# Mutating a nanobody against a phosphoglycerate mutase family protein

The target is a phosphoglycerate mutase family protein from Aspergillaceae.

Target sequence: MGWFSDDSDQADAYNQVTQSPHKAELSHELLGAAASYEAMKAYEKHCAANGKPDTHAEAKELISGFAGVFLDRVIETKGLDYIDKKKAWREAQNHVEELVAEDNY

Starting nanobody, numbered sequentially along the chain: QVQLVESGGGLVQPGRSLRLSCAASGYSISYFNMAWYRQAPGKQRELVASITTTGVTDYADSVKGRFTISRDNGKNTVYLQMNSLKPEDTAVYYCNVMYTNYWGQGTQVTVSS

Predicted structure:
Amino acid sequence: MGWFSDDSDQADAYNQVTQSPHKAELSHELLGAAASYEAMKAYEKHCAANGKPDTHAEAKELISGFAGVFLDRVIETKGLDYIDKKKAWREAQNHVEELVAEDNY
Amino acid sequence: QVQLVESGGGLVQPGRSLRLSCAASGYSISYFNMAWYRQAPGKQRELVASITTTGVTDYADSVKGRFTISRDNGKNTVYLQMNSLKPEDTAVYYCNVMYTNYWGQGTQVTVSS
């Protein structure tokens, strides 16, 4: 049982963002969806190595941290100076909140 | 459980230096962007410095050139070197895992003659 399928909107967003050229025009919504996908994959790897956290709140915090790392890296490496990090991160949080509420952590 | 413990604060005279440490446990900081924040009495908590997983740093204008953030992933510790301290640097300094609600309890820095 994966968090996002390979044909999910989030997986598609991830592929679009990672394949985009330097200085591409990317929306906050696209970045948020991509970040949520990468964060969930990182979280799955973390849990495989370290076990699941004790609570949904703890899971959300770890996933949020992973999403932030992805966003900072993409914004830096793709030269996305126009992006509001807080807005993109909030978009990622919306996807994460939905999935964790579905008890998939 | 993730825990962050700050140390190194104290009372110092203007112009002196302090080095703050943030020791993390329950996870490896190598996977996260880390930050120092500070909060003076009656003011909102403000970002002081940040460092990414790849070592890229950023600083508040008020401390740029005087403060240096660094990380030692092998010791699971983040540092804040504070040089040329001023009275306006007086605050409680907090370590934070960026984009999370994981915070340390804080360490007091007081700069006074």

All structures and binding outcomes here come from computational prediction, not measurement.

## Trial 1: Y31I/Y99E

With Y31I/Y99E, the modelled interface deteriorated. In the starting design, the first template, Y31 of CDR1 grazed target F66 and V69. Y99 of CDR3 lay against target G68, D72 and W89 and hydrogen-bonded to D72. The variant could not be placed reliably, leaving its contacts unknown.

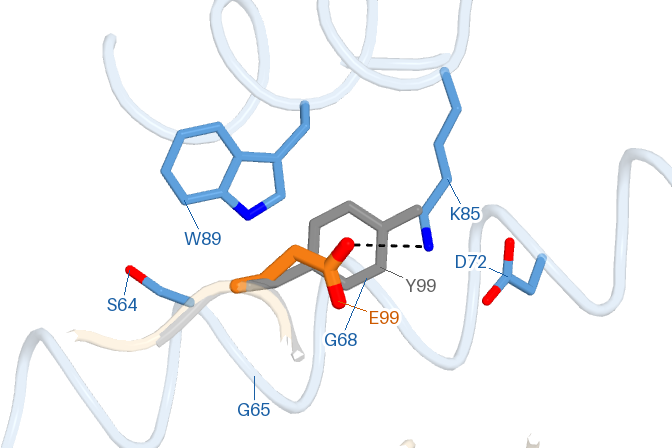
Y99E near target D72, K85 and W89, with the old side chain gray, the new one orange and target residues blue. Only one of the repeated predictions is pictured each time, with dashes for its possible hydrogen bonds; the text follows the consensus of the predictions, so the two can differ.

## Trial 2: T100F/Y102N

Predicted affinity fell sharply with T100F/Y102N. Both original CDR3 residues rested against target E61. One grew into a bulky ring while the other lost its ring, and either change might explain why no dependable binding position emerged.

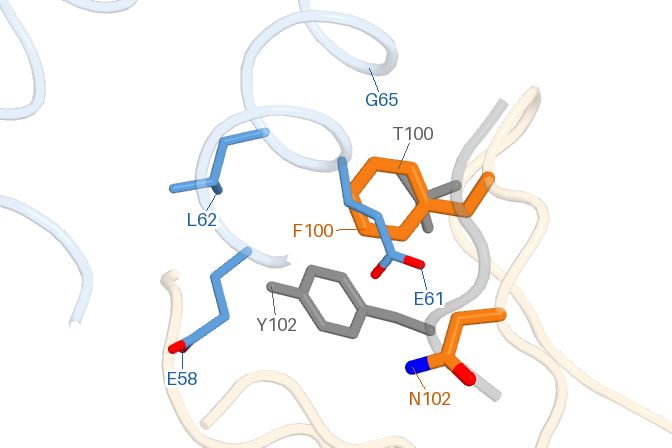
T100F and Y102N beside target E58, E61 and L62.

## Trial 3: T53L/T100I

T53L/T100I was far inferior by the score. T53 of CDR2 had touched target V69, and T100 target E61. Larger, purely hydrophobic side chains may have crowded these spots, though the variant's placement was too uncertain to tell.

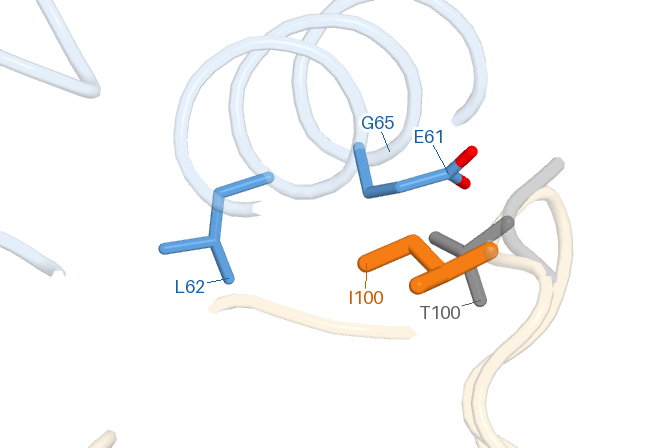
T100I with target E61, L62 and G65.

## Trial 4: F32L/Y99V

F32L/Y99V was computed to be highly unfavorable, with no trustworthy pose. F32 of CDR1 had covered target G65 and F66. Glycine leaves a flat patch on a helix that suits an aromatic ring, and leucine may have covered it less well. Valine also could not make Y99's hydrogen bond to target D72.

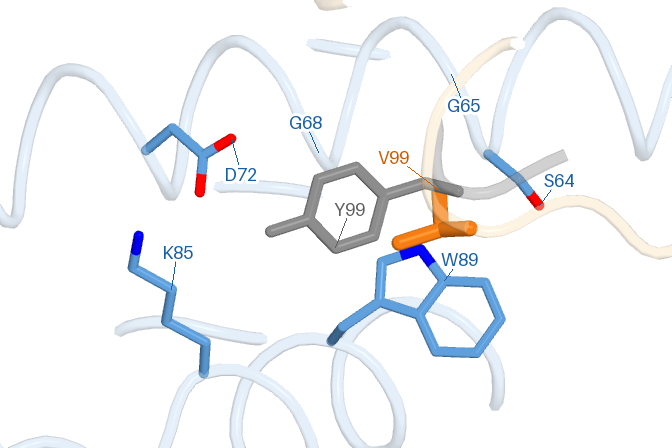
Y99V laid onto the template's pose, near target G68, D72 and W89.

## Trial 5: F32Y/N33S

The modelled interface deteriorated with F32Y/N33S. N33 of CDR1 had touched target V69 and hydrogen-bonded to D72, which a shorter serine might not reach. Tyrosine brought a hydroxyl to F32's largely nonpolar site. An unresolved pose left both explanations open.

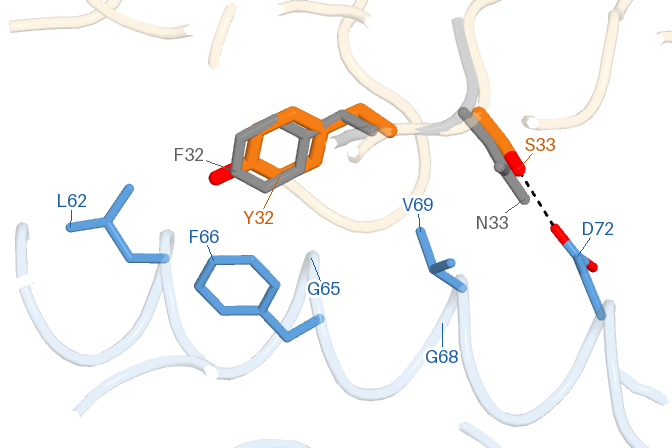
F32Y and N33S facing target F66, V69 and D72.

## Trial 6: Y99E/Y102K

Y99E/Y102K brought a steep fall in predicted affinity. Two CDR3 rings gave way to flexible, charged chains. Lysine could in principle pair with target E61, where Y102 had rested, but no reliable complex emerged to support that.

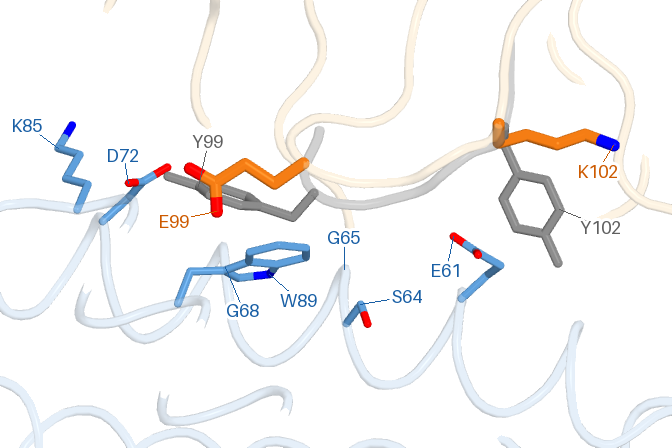
Y99E and Y102K overlaid on the template's pose, with target E61, D72 and K85.

## Trial 7: Y31F/Y99I

By the score, Y31F/Y99I was much inferior. Y31 lost only a hydroxyl at a marginal contact, while Y99 lost both its ring beside target W89 and its ability to bond to D72. The latter was the bigger change, but the pair yielded no firm pose and could not be separated.

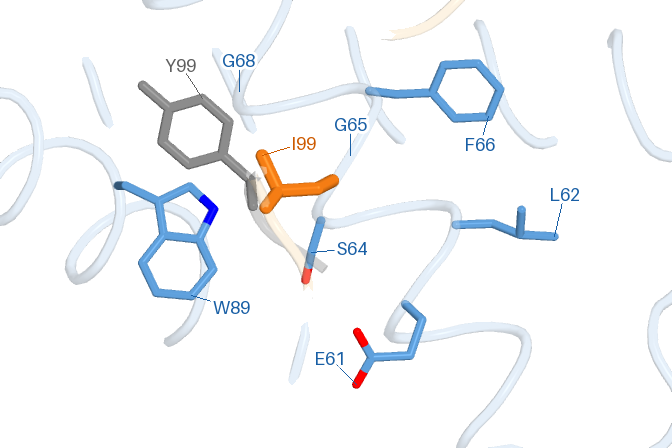
Y99I laid onto the template's pose, near target G68 and W89.

## Trial 8: T53W/Y99S

With T53W/Y99S, the modelled interface deteriorated badly. Tryptophan added considerable bulk where threonine had met target V69, and serine removed most of the side chain facing target G68 and W89. Where the variant would sit remained unclear.

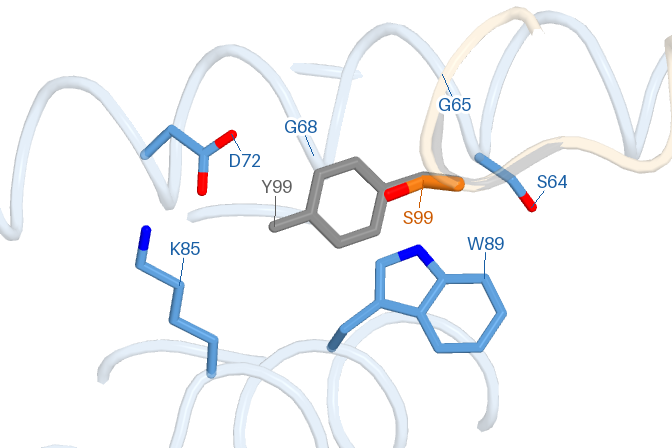
Y99S superimposed on the template's pose, with target G68, D72 and W89.

## Trial 9: F32S/Y99H

Predicted affinity dropped a long way with F32S/Y99H, and the pose was uncertain. Histidine kept a ring at position 99, but serine probably could not replace F32's coverage of target G65 and F66.

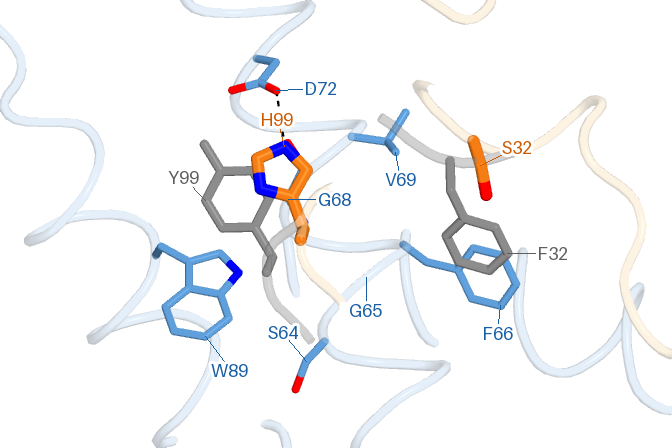
Y99H and F32S near target G65, F66, D72 and W89.

## Trial 10: T54D/Y99M

T54D/Y99M was computed to be unfavorable. T54 of CDR2 had only brushed target R73, a conceivable partner for aspartate, while methionine gave up Y99's hydrogen bond to target D72. Without a credible pose, no new pairing could be established.

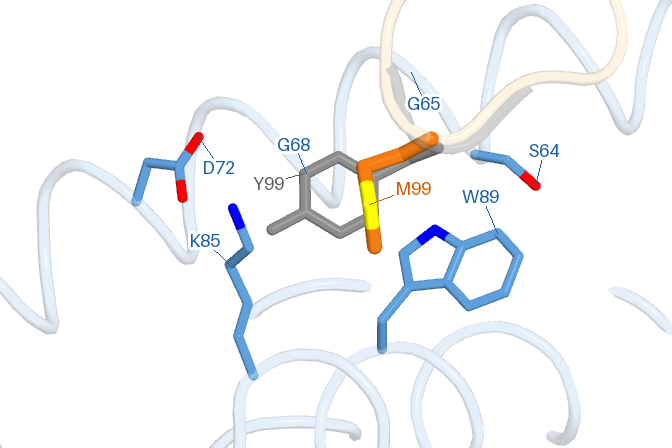
Y99M beside target G68, D72 and W89.

## Trial 11: M98Y/Y102H

M98Y/Y102H proved far inferior by the score. M98 of CDR3 had made glancing contact with target G65, and Y102 had leaned on target E61. The first position grew bulkier and the second smaller, and the variant's placement was too doubtful to show which mattered.

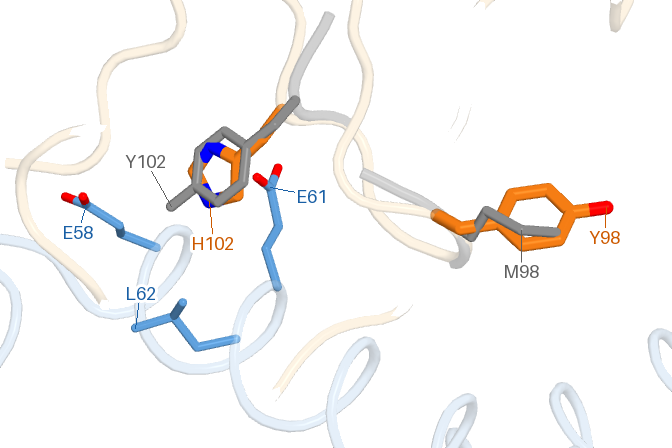
Y102H and M98Y with target E58, E61 and L62.

## Trial 12: Y31E/V56H

With Y31E/V56H, the modelled interface improved greatly, and this variant became the template. E31 settled against target F66, which Y31 had only grazed. H56 of CDR2, like the valine before it, made only faint contact with target E76. Elsewhere, Y99 gained a backbone hydrogen bond to target S64. The nanobody may have seated more snugly, but these modest changes do not fully explain so large a gain.

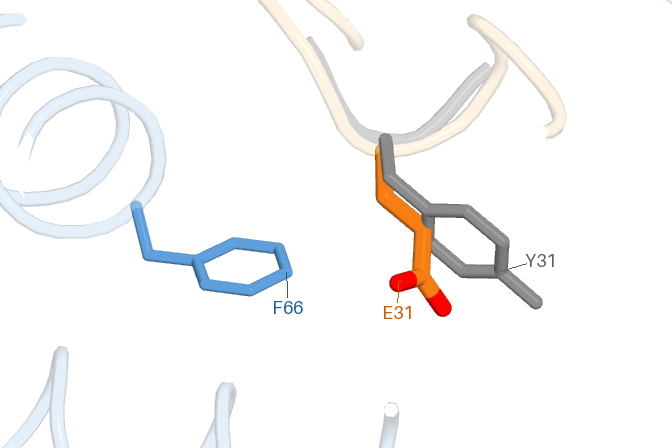
Y31E next to target F66.

## Trial 13: F32A/Y99D

Predicted affinity fell heavily with F32A/Y99D. In the new template, F32 spanned target L62, G65 and F66, a patch that alanine is too small to cover. Aspartate replaced the tyrosine that bonded to target S64 and D72. The variant found no convincing position.

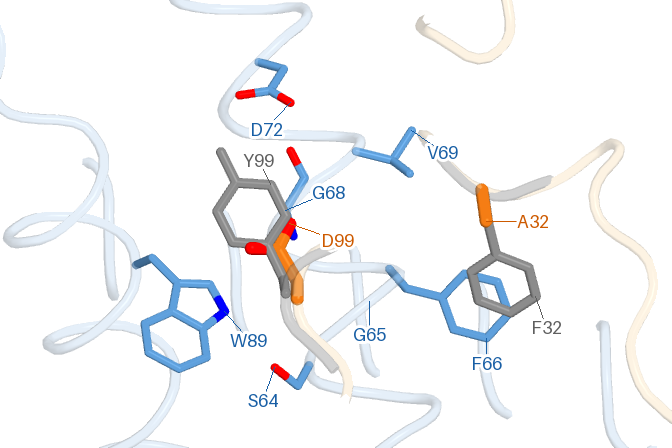
Y99D and F32A laid onto the template's pose, near target G65, F66, D72 and W89.

## Trial 14: Y99D/Y102W

Predicted affinity rose with Y99D/Y102W, and both mutations were carried into the template. D99 lost the hydrogen bonds to target S64 and D72 but still touched G68 and W89. It also formed a salt bridge with target K85, despite lying near the like-charged D72. W102 kept the contact with target E61 and extended its larger ring to L62.

Either mutation could have driven the gain. Since Y99D also appeared in trial 13, the loss there probably owed much to F32A, unless aspartate needs W102 alongside it.

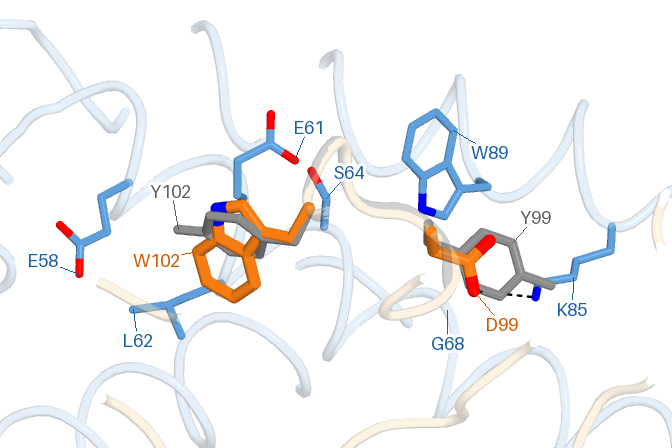
Y99D and Y102W with target E61, L62, K85 and W89.

## Trial 15: D99Y/N101D

D99Y/N101D was inferior to the template by the score. The restored tyrosine recovered its bonds to target S64 and D72 but gave up the K85 salt bridge. In CDR3, D101 kept N101's backbone hydrogen bond to target E61 while bringing a negative charge near that acid. The lost bridge, the added charge or both could have been responsible.

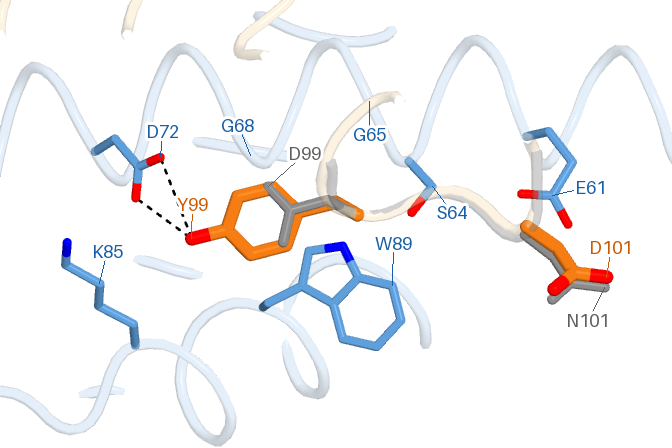
D99Y and N101D near target E61, D72 and K85.

## Trial 16: Y27F/H56Y

The modelled interface deteriorated with Y27F/H56Y. Y27 of CDR1 had nestled against target H46, E58 and L62 and hydrogen-bonded to E58. F27 held no lasting contact, and the nanobody's framework residue Q1 also lost its hold on E58, suggesting that the hydroxyl anchored this corner. However, Y56 also only skimmed target E76, against which H56 had by now settled.

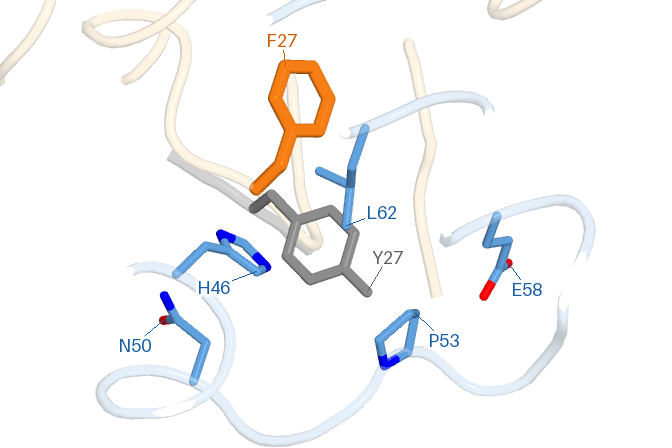
Y27F beside target H46, E58 and L62.

## Trial 17: F32K/T53V

F32K/T53V was computed to be strongly unfavorable and could not be positioned reliably. Lysine put a charge where F32 had covered the nonpolar target patch of L62, G65 and F66. That seems the likelier cause, although valine also removed T53's hydroxyl near target V69.

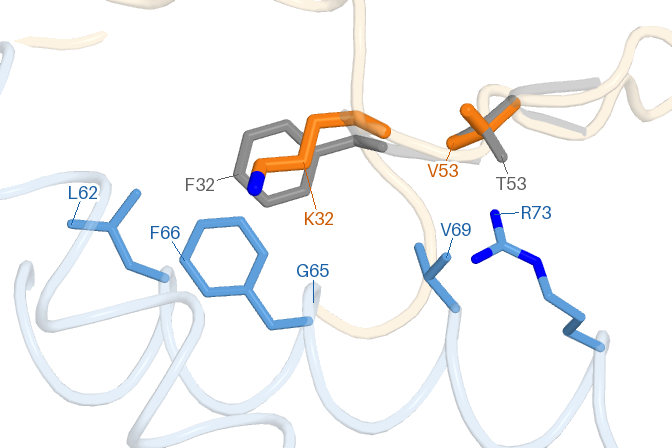
F32K and T53V overlaid on the template's pose, with target L62, G65, F66 and V69.

## The final design

The best design came from trial 14 and carried Y31E/V56H/Y99D/Y102W. It was far superior to the start by the score, with a confidently predicted interface.

Final sequence: QVQLVESGGGLVQPGRSLRLSCAASGYSISEFNMAWYRQAPGKQRELVASITTTGHTDYADSVKGRFTISRDNGKNTVYLQMNSLKPEDTAVYYCNVMDTNWWGQGTQVTVSS

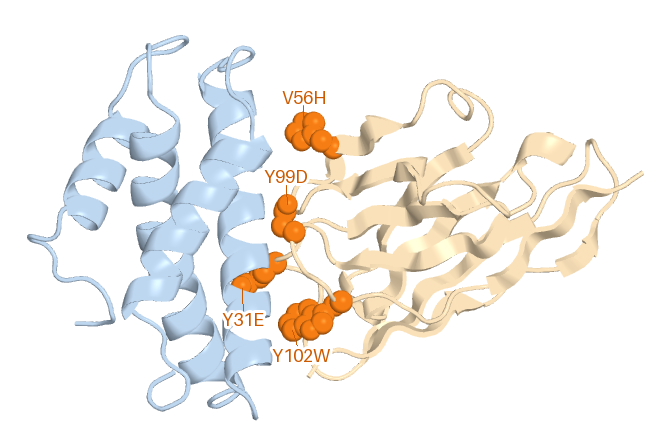
The final complex, with the target pale blue, the nanobody pale orange and side chains that differ from the start as orange spheres.

## What this target wants

Every trial changed two residues, so preferences at single positions are inferences. On this helical surface, the predictions favor aromatic side chains around target L62: phenylalanine at nanobody position 32 over G65 and F66, tryptophan at 102 reaching E61, and tyrosine at 27 bonding to E58 alongside Q1.

They also favor keeping the nanobody's small polar residues, with N33 bonding to target D72, T53 against V69, and T100 and N101 at E61. At position 99, aspartate paired with target K85 was favored in the company of W102, while tyrosine offered an alternative through D72. E31 and H56 were favored as a pair, though only H56, against target E76, remained among the final design's main contacts.

The predictions discourage replacing F32, removing Y27's hydroxyl, enlarging T53 or T100, shrinking the ring at 102, and placing an acid at 101 near target E61.